# Nanobody design against a DUF433 domain-containing protein

An arginine on a loop marks the site that this nanobody covers on its target, a DUF433 domain-containing protein. Methionines and aromatic residues lie nearby, along with a helical glutamate. All structures and binding outcomes here are computed, and none comes from an experiment.

Target sequence: MDWRERITVDPEVMGGRPCIRGMRFPVATLLQLLKHQTPEEILQEFPYLEREDLEAALDFAAYLAEGREMVL

Starting nanobody: QVQLQESGGGLVQAGGSLRLSCAASGNISSIDFVGWYRQAPGKEREFVAGIYFGTLYYADSVKGRFTISRDNAKNTVYLQMNSLKPEDTAVYYCAAQDVARAKAYWGQGTQVTVSS

Modelled complex:
């Protein structure tokens, strides 16, 4: 599944920060949670998230990391 | 800060019902999700039921038996527990989440004991 199907940028949601499926849930927040919790723990604590959301957040971060050389 | 106060726990026979309440106070304007979690002795805490804005979520083990609802005028969330089973015995915690700040607030817990 392409992360573009789950990561949204909407100026009316969190000021245009990348978020999960239009929710007030920033990708950055989800990435920070992954530093300290397993995917299973996150999905248990945040039942409105889906496993594909976690995968999309990681894929988005990898995409940005590969592309950032164009923005030095 | 957000403060949560649970009430309504107790001892009930299998097949019985209980209604838990979670009253919220403090700066609640940033709260995105309110829900119930439970922890039985020797087990990890698990999700029970929650509300994300207008959408209701339930763990599979409680679907059809438990109902979550909210009274916005009282800043209170309720968990109606019907057809209780001994395996529902646990400390039930109310939690509120400020997702944007990655912050969760927890109540003190209320004991529910279901006897056979």
């Amino acid at each position: 599944m392409d992360w573009r199907e789950r990561i949204t940028v909407d100026p009316e949601v969190m000021g245009g920060r990348p978020c999960i499926r239009g929710m007030r849930f920033p990708v950055a927040t989800l990435l920070q949670l992954l530093k300290h919790q397993t995917p299973e723990e996150i999905l248990q604590e945040f039942p409105y998230l889906e496993r594909e959301d976690l995968e999309a957040a990681l894929d988005f971060a990898a995409y940005l990391a590969e592309g950032r050389e164009m923005v030095l | 800060q957000v403060q949560l106060q649970e009430s309504g726990g107790g001892l009930v026979q299998a097949g019985g019902s209980l209604r838990l309440s979670c009253a919220a106070s403090g700066n609640i304007s940033s709260i995105d999700f309110v829900g119930w979690y439970r922890q039985a002795p020797g087990k990890e805490r698990e999700f029970v039921a929650g509300i994300y804005f207008g959408t209701l979520y339930y763990a599979d083990s409680v679907k059809g038996r438990f109902t979550i609802s909210r009274d916005n005028a009282k800043n209170t969330v309720y968990l109606q527990m019907n057809s209780l089973k001994p395996e529902d015995t646990a400390v039930y915690y109310c939690a509120a989440q400020d997702v944007a700040r990655a912050k969760a607030y927890w109540g003190q817990g209320t004991q529910v004991t279901v006897s056979s």

Numbering runs sequentially along each chain and follows no antibody scheme. Each mutant is built on, and compared with, the best design so far, called the incumbent.

At the start, binder D32 in CDR1 forms a salt bridge with target R24. Binder F33, F47, Y52 and Y57 cover target M23, P47 and Y48, while binder Y37 and Q97 hydrogen-bond to the backbone of target E45. In CDR3, V99 and A100 meet target F25 and M14, respectively.

## 1. A102Q/K103L

The predicted effect of A102Q/K103L on binding is positive. In CDR3, A102 only grazes target T29, whereas the longer glutamine rests against it. Position 103 makes no lasting contact as lysine or leucine. The gain cannot be assigned to either mutation, and both enter the incumbent.

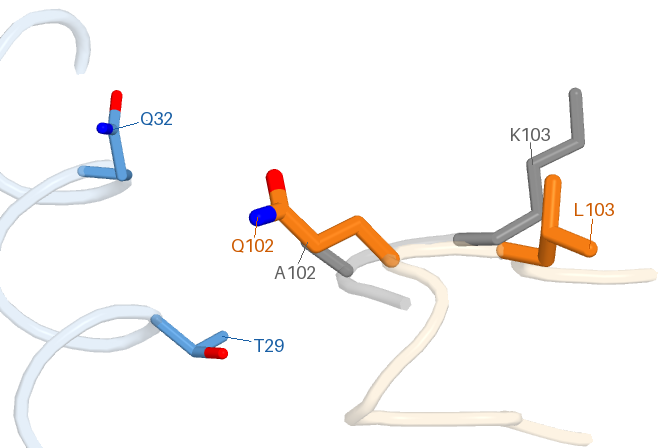
A102Q/K103L near target T29 and Q32, with old side chains in gray, new ones in orange and target residues in blue. The close-ups each come from a single predicted structure, whose polar contacts are dashed; the text goes by what most predictions agree on, which may be fewer bonds.

## 2. S30G/Y52W

After S30G/Y52W, the predicted affinity is much lower. In the incumbent, S30 in CDR1 makes a backbone hydrogen bond to target R24, and Y52 in CDR2 bonds to that arginine's backbone while touching target M23 and Y48. The mutant cannot be placed reliably on the target, so its contacts offer no explanation. It is dropped.

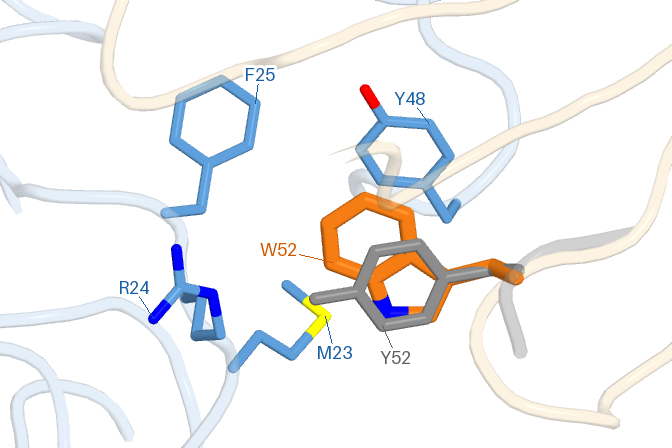
Y52W beside target M23, R24, F25 and Y48.

## 3. Q102A/A104T

The Q102A/A104T mutant is predicted to bind more strongly. The restored alanine sits against target L33 and F46 instead of T29, and T104 gives a previously idle CDR3 position a hydrogen bond to target E45. Binder A100 gains backbone hydrogen bonds to target R24 and T29, and V99 reaches target Y48 as Y52 leaves it.

A small side chain and a new hydroxyl may together seat CDR3 more closely. The incumbent now differs from the start by K103L/A104T.

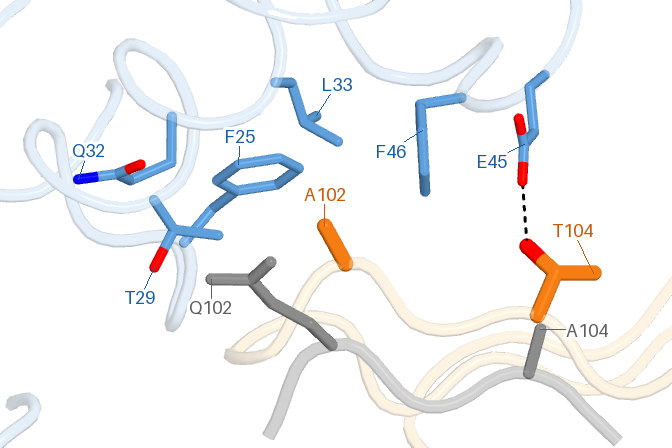
Q102A/A104T with target F25, T29, Q32, L33, E45 and F46.

## 4. D32I/V99W

The modelled complex with D32I/V99W is likely far looser than with the incumbent. Isoleucine touches target R24 but cannot replace the salt bridge. W99 makes a backbone hydrogen bond to target T29 yet gives up valine's packing against F25 and Y48, and binder A100 loses its contacts. Lost charge pairing and excess bulk are both plausible causes, and neither mutation is kept.

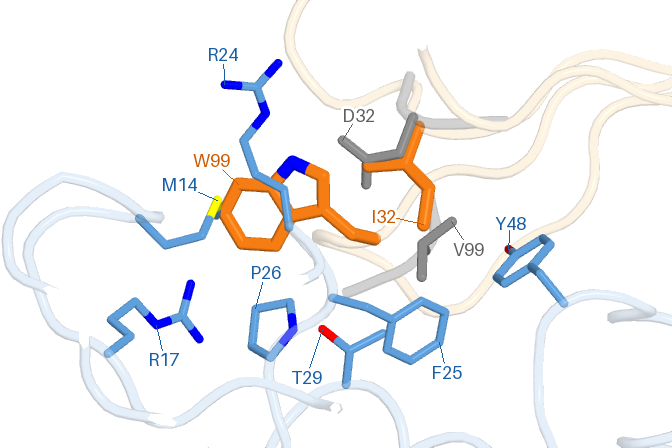
D32I/V99W near target M14, R17, R24, F25, P26, T29 and Y48, with the old binder laid onto the new pose.

## 5. V99I/A102M

Due to V99I/A102M, the predicted interaction is severely undermined. I99 retains valine's contacts with target F25 and Y48, but M102 lies against target T29 and Q32 instead of L33 and F46. Both backbone hydrogen bonds of binder A100 disappear, suggesting that added bulk displaces CDR3. The incumbent stays.

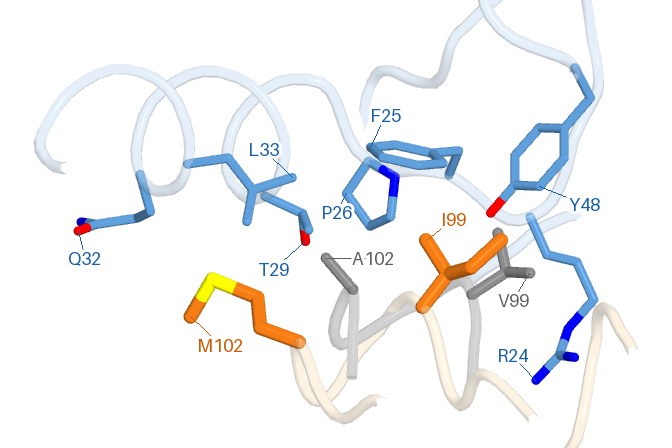
V99I/A102M among target R24, F25, P26, T29, Q32, L33 and Y48.

## 6. Y52Q/T104Y

The computed effect of Y52Q/T104Y on binding is negative. Q52 contacts target Y48 instead of M23, and Y104 exchanges the hydrogen bond to target E45 for packing against F46. Binder A100 again loses its backbone bonds. The new contacts apparently do not compensate, and the pair is discarded.

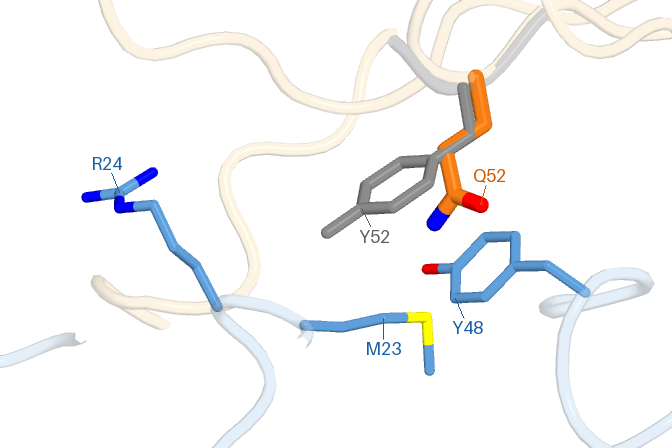
Y52Q beside target M23, R24 and Y48.

## 7. R101M/A102I

After R101M/A102I, the expected affinity falls sharply. R101 in CDR3 only brushes target T29, and methionine finds no stable partner. I102 keeps target L33 but trades F46 for T29, while binder A100 loses all its contacts. Crowding at 102 is a reasonable inference, although R101M may contribute. Neither is retained.

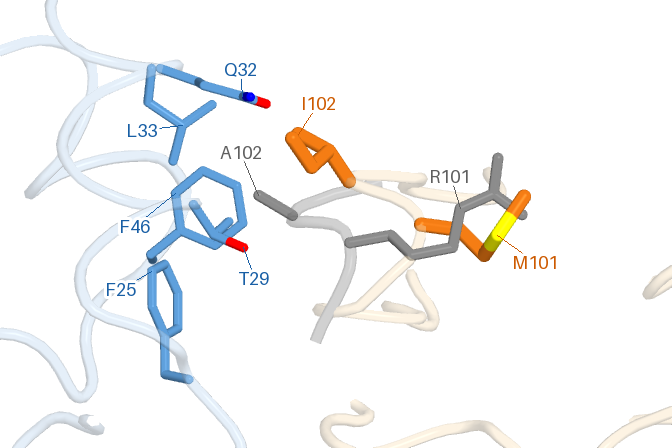
R101M/A102I near target F25, T29, Q32, L33 and F46.

## 8. A100K/A102V

The A100K/A102V mutant probably binds much less strongly, according to the prediction. K100 still touches target M14 but lacks alanine's backbone bonds to R24 and T29. V102 meets target T29 and L33 and misses F46. Both mutations enlarge residues that lie close to the target, which may hold the loop away. The incumbent is unchanged.

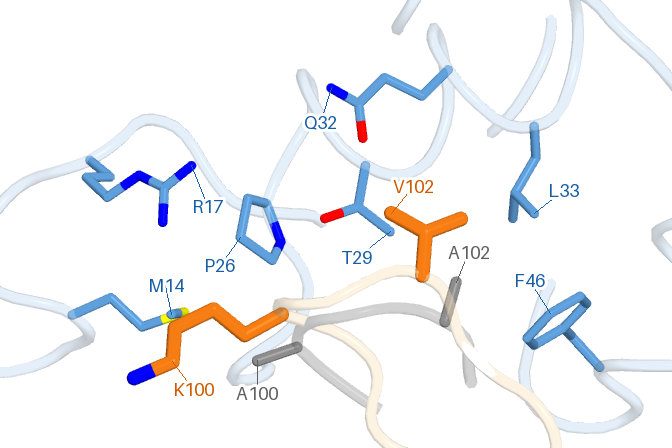
A100K/A102V with target M14, R17, P26, T29, Q32, L33 and F46.

## 9. Y52W/T104S

The complex with Y52W/T104S is predicted to be far looser than with the incumbent. Serine preserves the hydrogen bond to target E45, while W52 leaves target M23 for R24 and Y48. Binder A100 loses target M14 and its backbone bond to R24, so the larger ring may disturb CDR3 as well. The mutant is set aside.

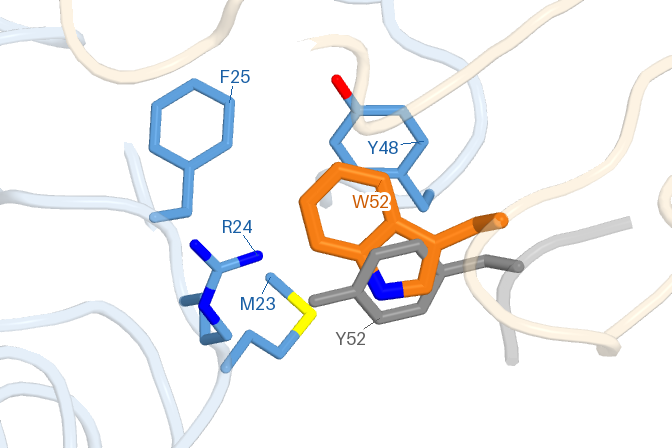
Y52W with target M23, R24, F25 and Y48.

## 10. Y52V/A102L

Due to Y52V/A102L, the modelled interaction is greatly weakened. V52 touches target Y48 instead of M23, and L102 swaps target F46 for T29 while keeping L33. Binder Y37, V99 and A100 lose their packing against target E45, Y48 and M14, respectively. Such scattered losses suggest a shifted fit, and both mutations are dropped.

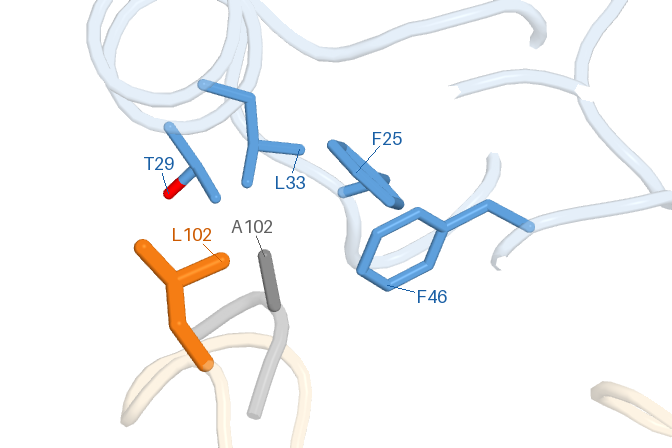
A102L beside target F25, T29, L33 and F46.

## 11. A102M

The predicted effect of A102M alone is strongly negative. Methionine again lies against target T29 and Q32 rather than L33 and F46. Binder A100 loses both backbone bonds, and V99 loses target Y48.

The space beside L33 and F46 seems to admit a methyl group and little more. This mutation could account for the loss in mutant 5, leaving the effect of V99I unknown. Alanine stays.

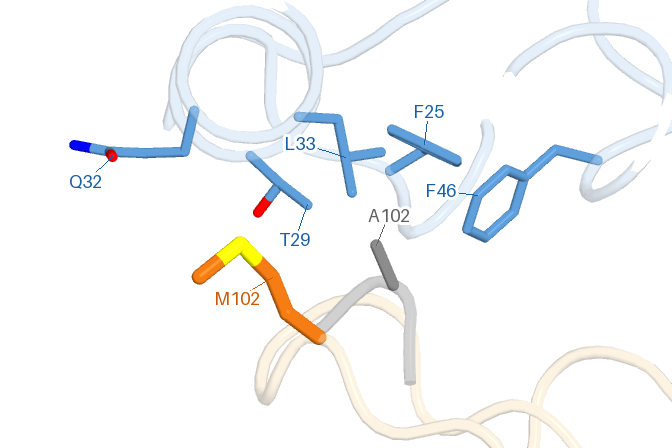
A102M beside target F25, T29, Q32, L33 and F46.

## 12. V99N

After V99N, the predicted affinity is about the same. Valine only packs against target F25 and Y48. Asparagine keeps F25 and hydrogen-bonds to Y48, to the R24 backbone and, through a backbone bond, to T29. However, binder A100 exchanges its previous contacts for a backbone bond to target R17. Gains and losses may cancel, and the incumbent keeps valine.

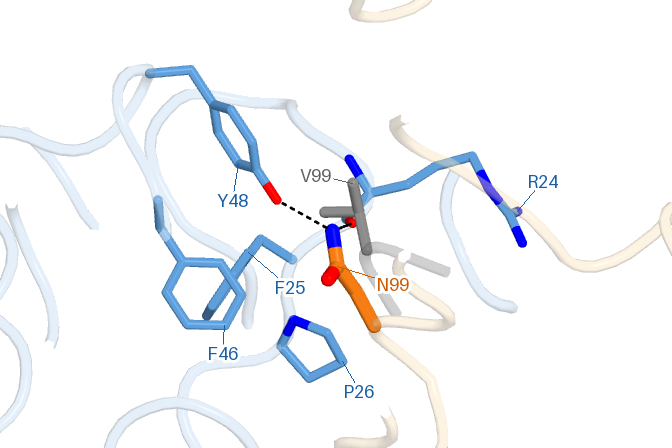
V99N among target R24, F25, P26, F46 and Y48.

## 13. A102G

The A102G mutant is expected to bind about as strongly as the incumbent. Glycine only skims target T29, L33 and F46, and binder A100 loses its backbone bond to target R24. Since removing the methyl group costs so little, smallness seems to matter more here than alanine's packing. The mutation is not adopted.

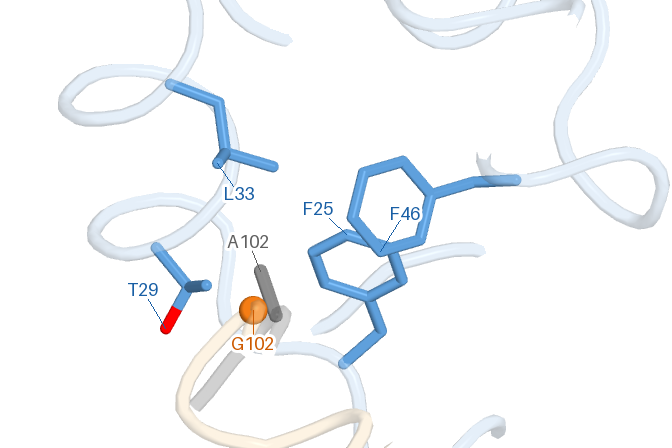
A102G near target F25, T29, L33 and F46.

## 14. A100L

The modelled complex with A100L is likely looser than with the incumbent. Leucine keeps target M14 and adds P26, but the backbone bonds to R24 and T29 vanish, as they did with lysine. Binder A102 also loses target F46. A larger side chain probably keeps the main chain from approaching closely, so A100 remains.

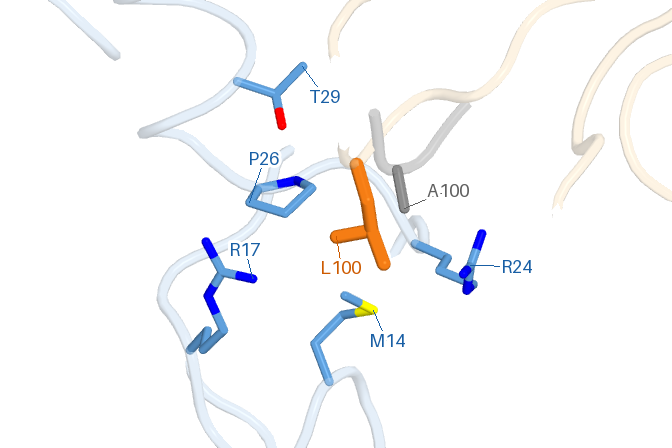
A100L with target M14, R17, R24, P26 and T29.

## 15. Y52W

Due to Y52W alone, the predicted interaction is undermined. Tryptophan extends tyrosine's contact with target M23 to R24, F25 and Y48. Meanwhile, binder V99 leaves target Y48 for T29, and A100 loses target M14 and its bond to R24. The broader contact appears to come at the expense of CDR3, and tyrosine stays.

The predicted loss is smaller than in mutant 9, hinting that T104S has a cost despite keeping its hydrogen bond.

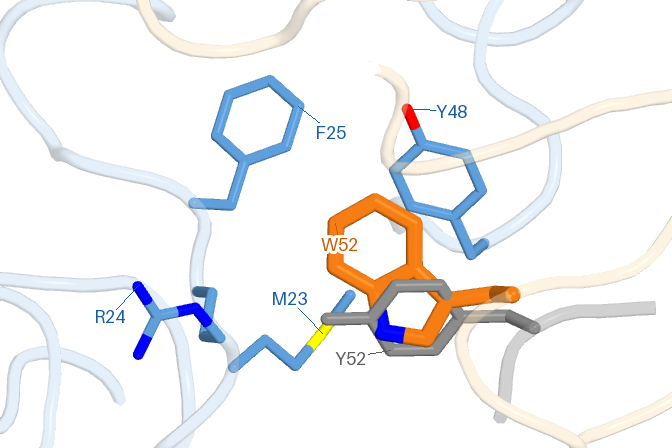
Y52W against target M23, R24, F25 and Y48.

## 16. Y52M/Y57S

The computed effect of Y52M/Y57S on binding is negative. M52 touches target Y48 instead of M23, and S57 loses the contact that tyrosine makes with Y48. Removing two CDR2 rings probably leaves this hydrophobic surface less well covered, though their shares cannot be separated. Both tyrosines are retained.

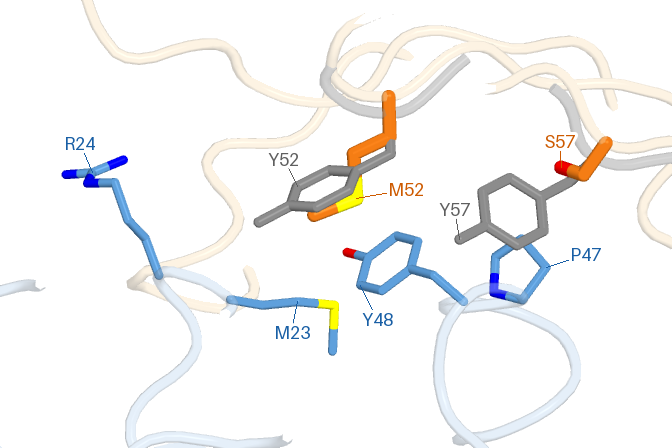
Y52M/Y57S near target M23, R24, P47 and Y48.

## 17. D32I/F33P

After D32I/F33P, the predicted affinity is lower. Neither new CDR1 residue holds a contact, so the salt bridge to target R24 and the ring packing against P47 and Y48 are both gone. Binder Y52 shifts from target M23 to P47 and Y48, apparently without making up the difference. The incumbent stands.

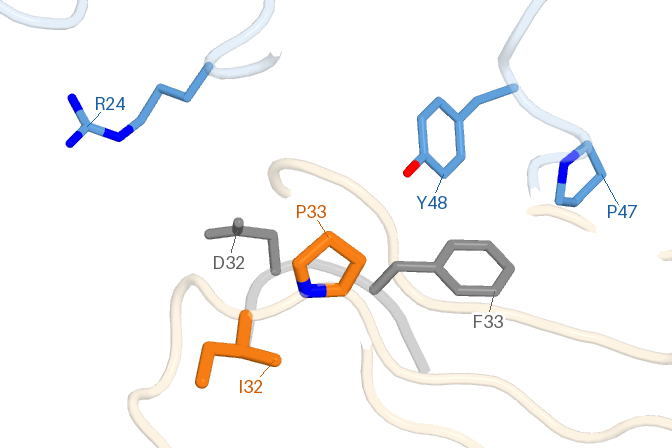
D32I/F33P beside target R24, P47 and Y48.

## 18. V99T

The V99T mutant is predicted to bind more strongly. Threonine resembles valine in shape, with a hydroxyl replacing one methyl group. It gives up target F25, keeps Y48 and adds a hydrogen bond to the R24 backbone. Asparagine makes that bond too, but threonine preserves the contacts of binder A100, which may explain their different outcomes. V99T joins the incumbent.

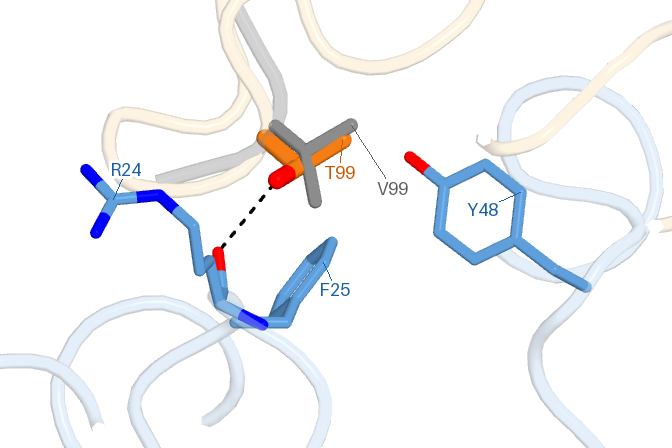
V99T with target R24, F25 and Y48.

## 19. L56I

The modelled complex with L56I is likely no different in strength from that of the incumbent. Neither side chain at this CDR2 position makes a lasting contact with the target, which fits the neutral result. Leucine is kept.

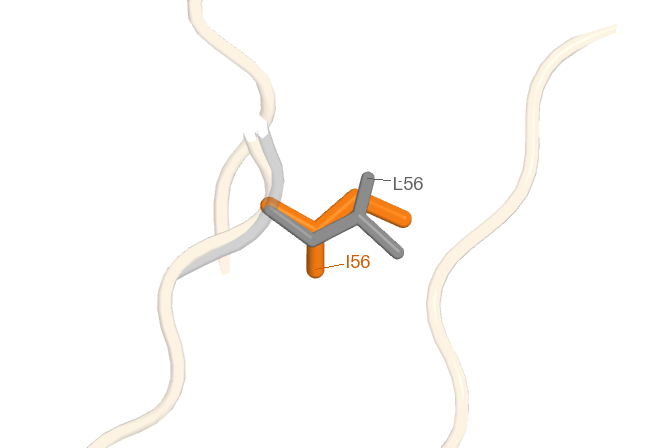
L56I, with no target residue close enough to be drawn.

## The final design

The best design is mutant 18, carrying V99T/K103L/A104T relative to the start. It is predicted to bind far more strongly than the starting nanobody, and its interface is modelled with confidence. Only V99T shows its benefit in isolation, and the contacts give no role to L103.

Final nanobody: QVQLQESGGGLVQAGGSLRLSCAASGNISSIDFVGWYRQAPGKEREFVAGIYFGTLYYADSVKGRFTISRDNAKNTVYLQMNSLKPEDTAVYYCAAQDTARALTYWGQGTQVTVSS

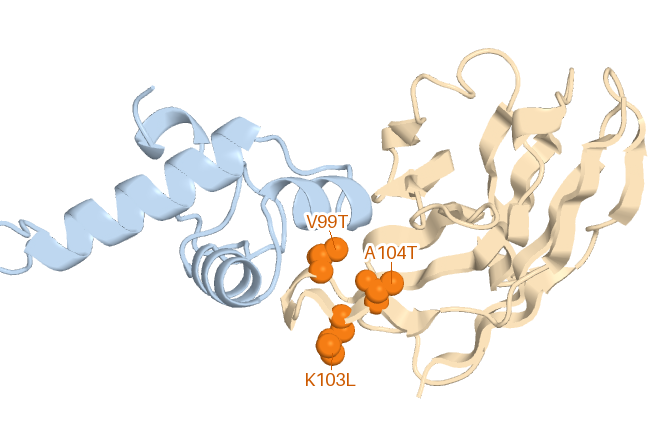
The final complex, with the target in pale blue, the binder in pale orange and side chains that differ from the start as orange spheres.

## What this target wants from a binder

The predictions favor a compact CDR3 that lies close to the target. Binder position 100 suits alanine, which touches target M14 and allows backbone hydrogen bonds to R24 and T29. Position 102 suits alanine or glycine beside target L33 and F46. Threonine is preferred at 99, where it bonds to the target R24 backbone, and the favored designs also carry it at 104, bonding to target E45.

Around this loop, the models favor keeping the acidic D32 opposite target R24 and the aromatic F33, Y52 and Y57 over target M23, P47 and Y48. Of these, only Y52 is changed on its own. Binder Y37, F47 and Q97 contact the target stretch from Q44 to Y48 but are never varied.

The main things to avoid are larger side chains at 100 and 102 and tryptophan at 52. On this target, extra contacts tend to lower the predicted affinity when they come at the cost of the close fit of CDR3.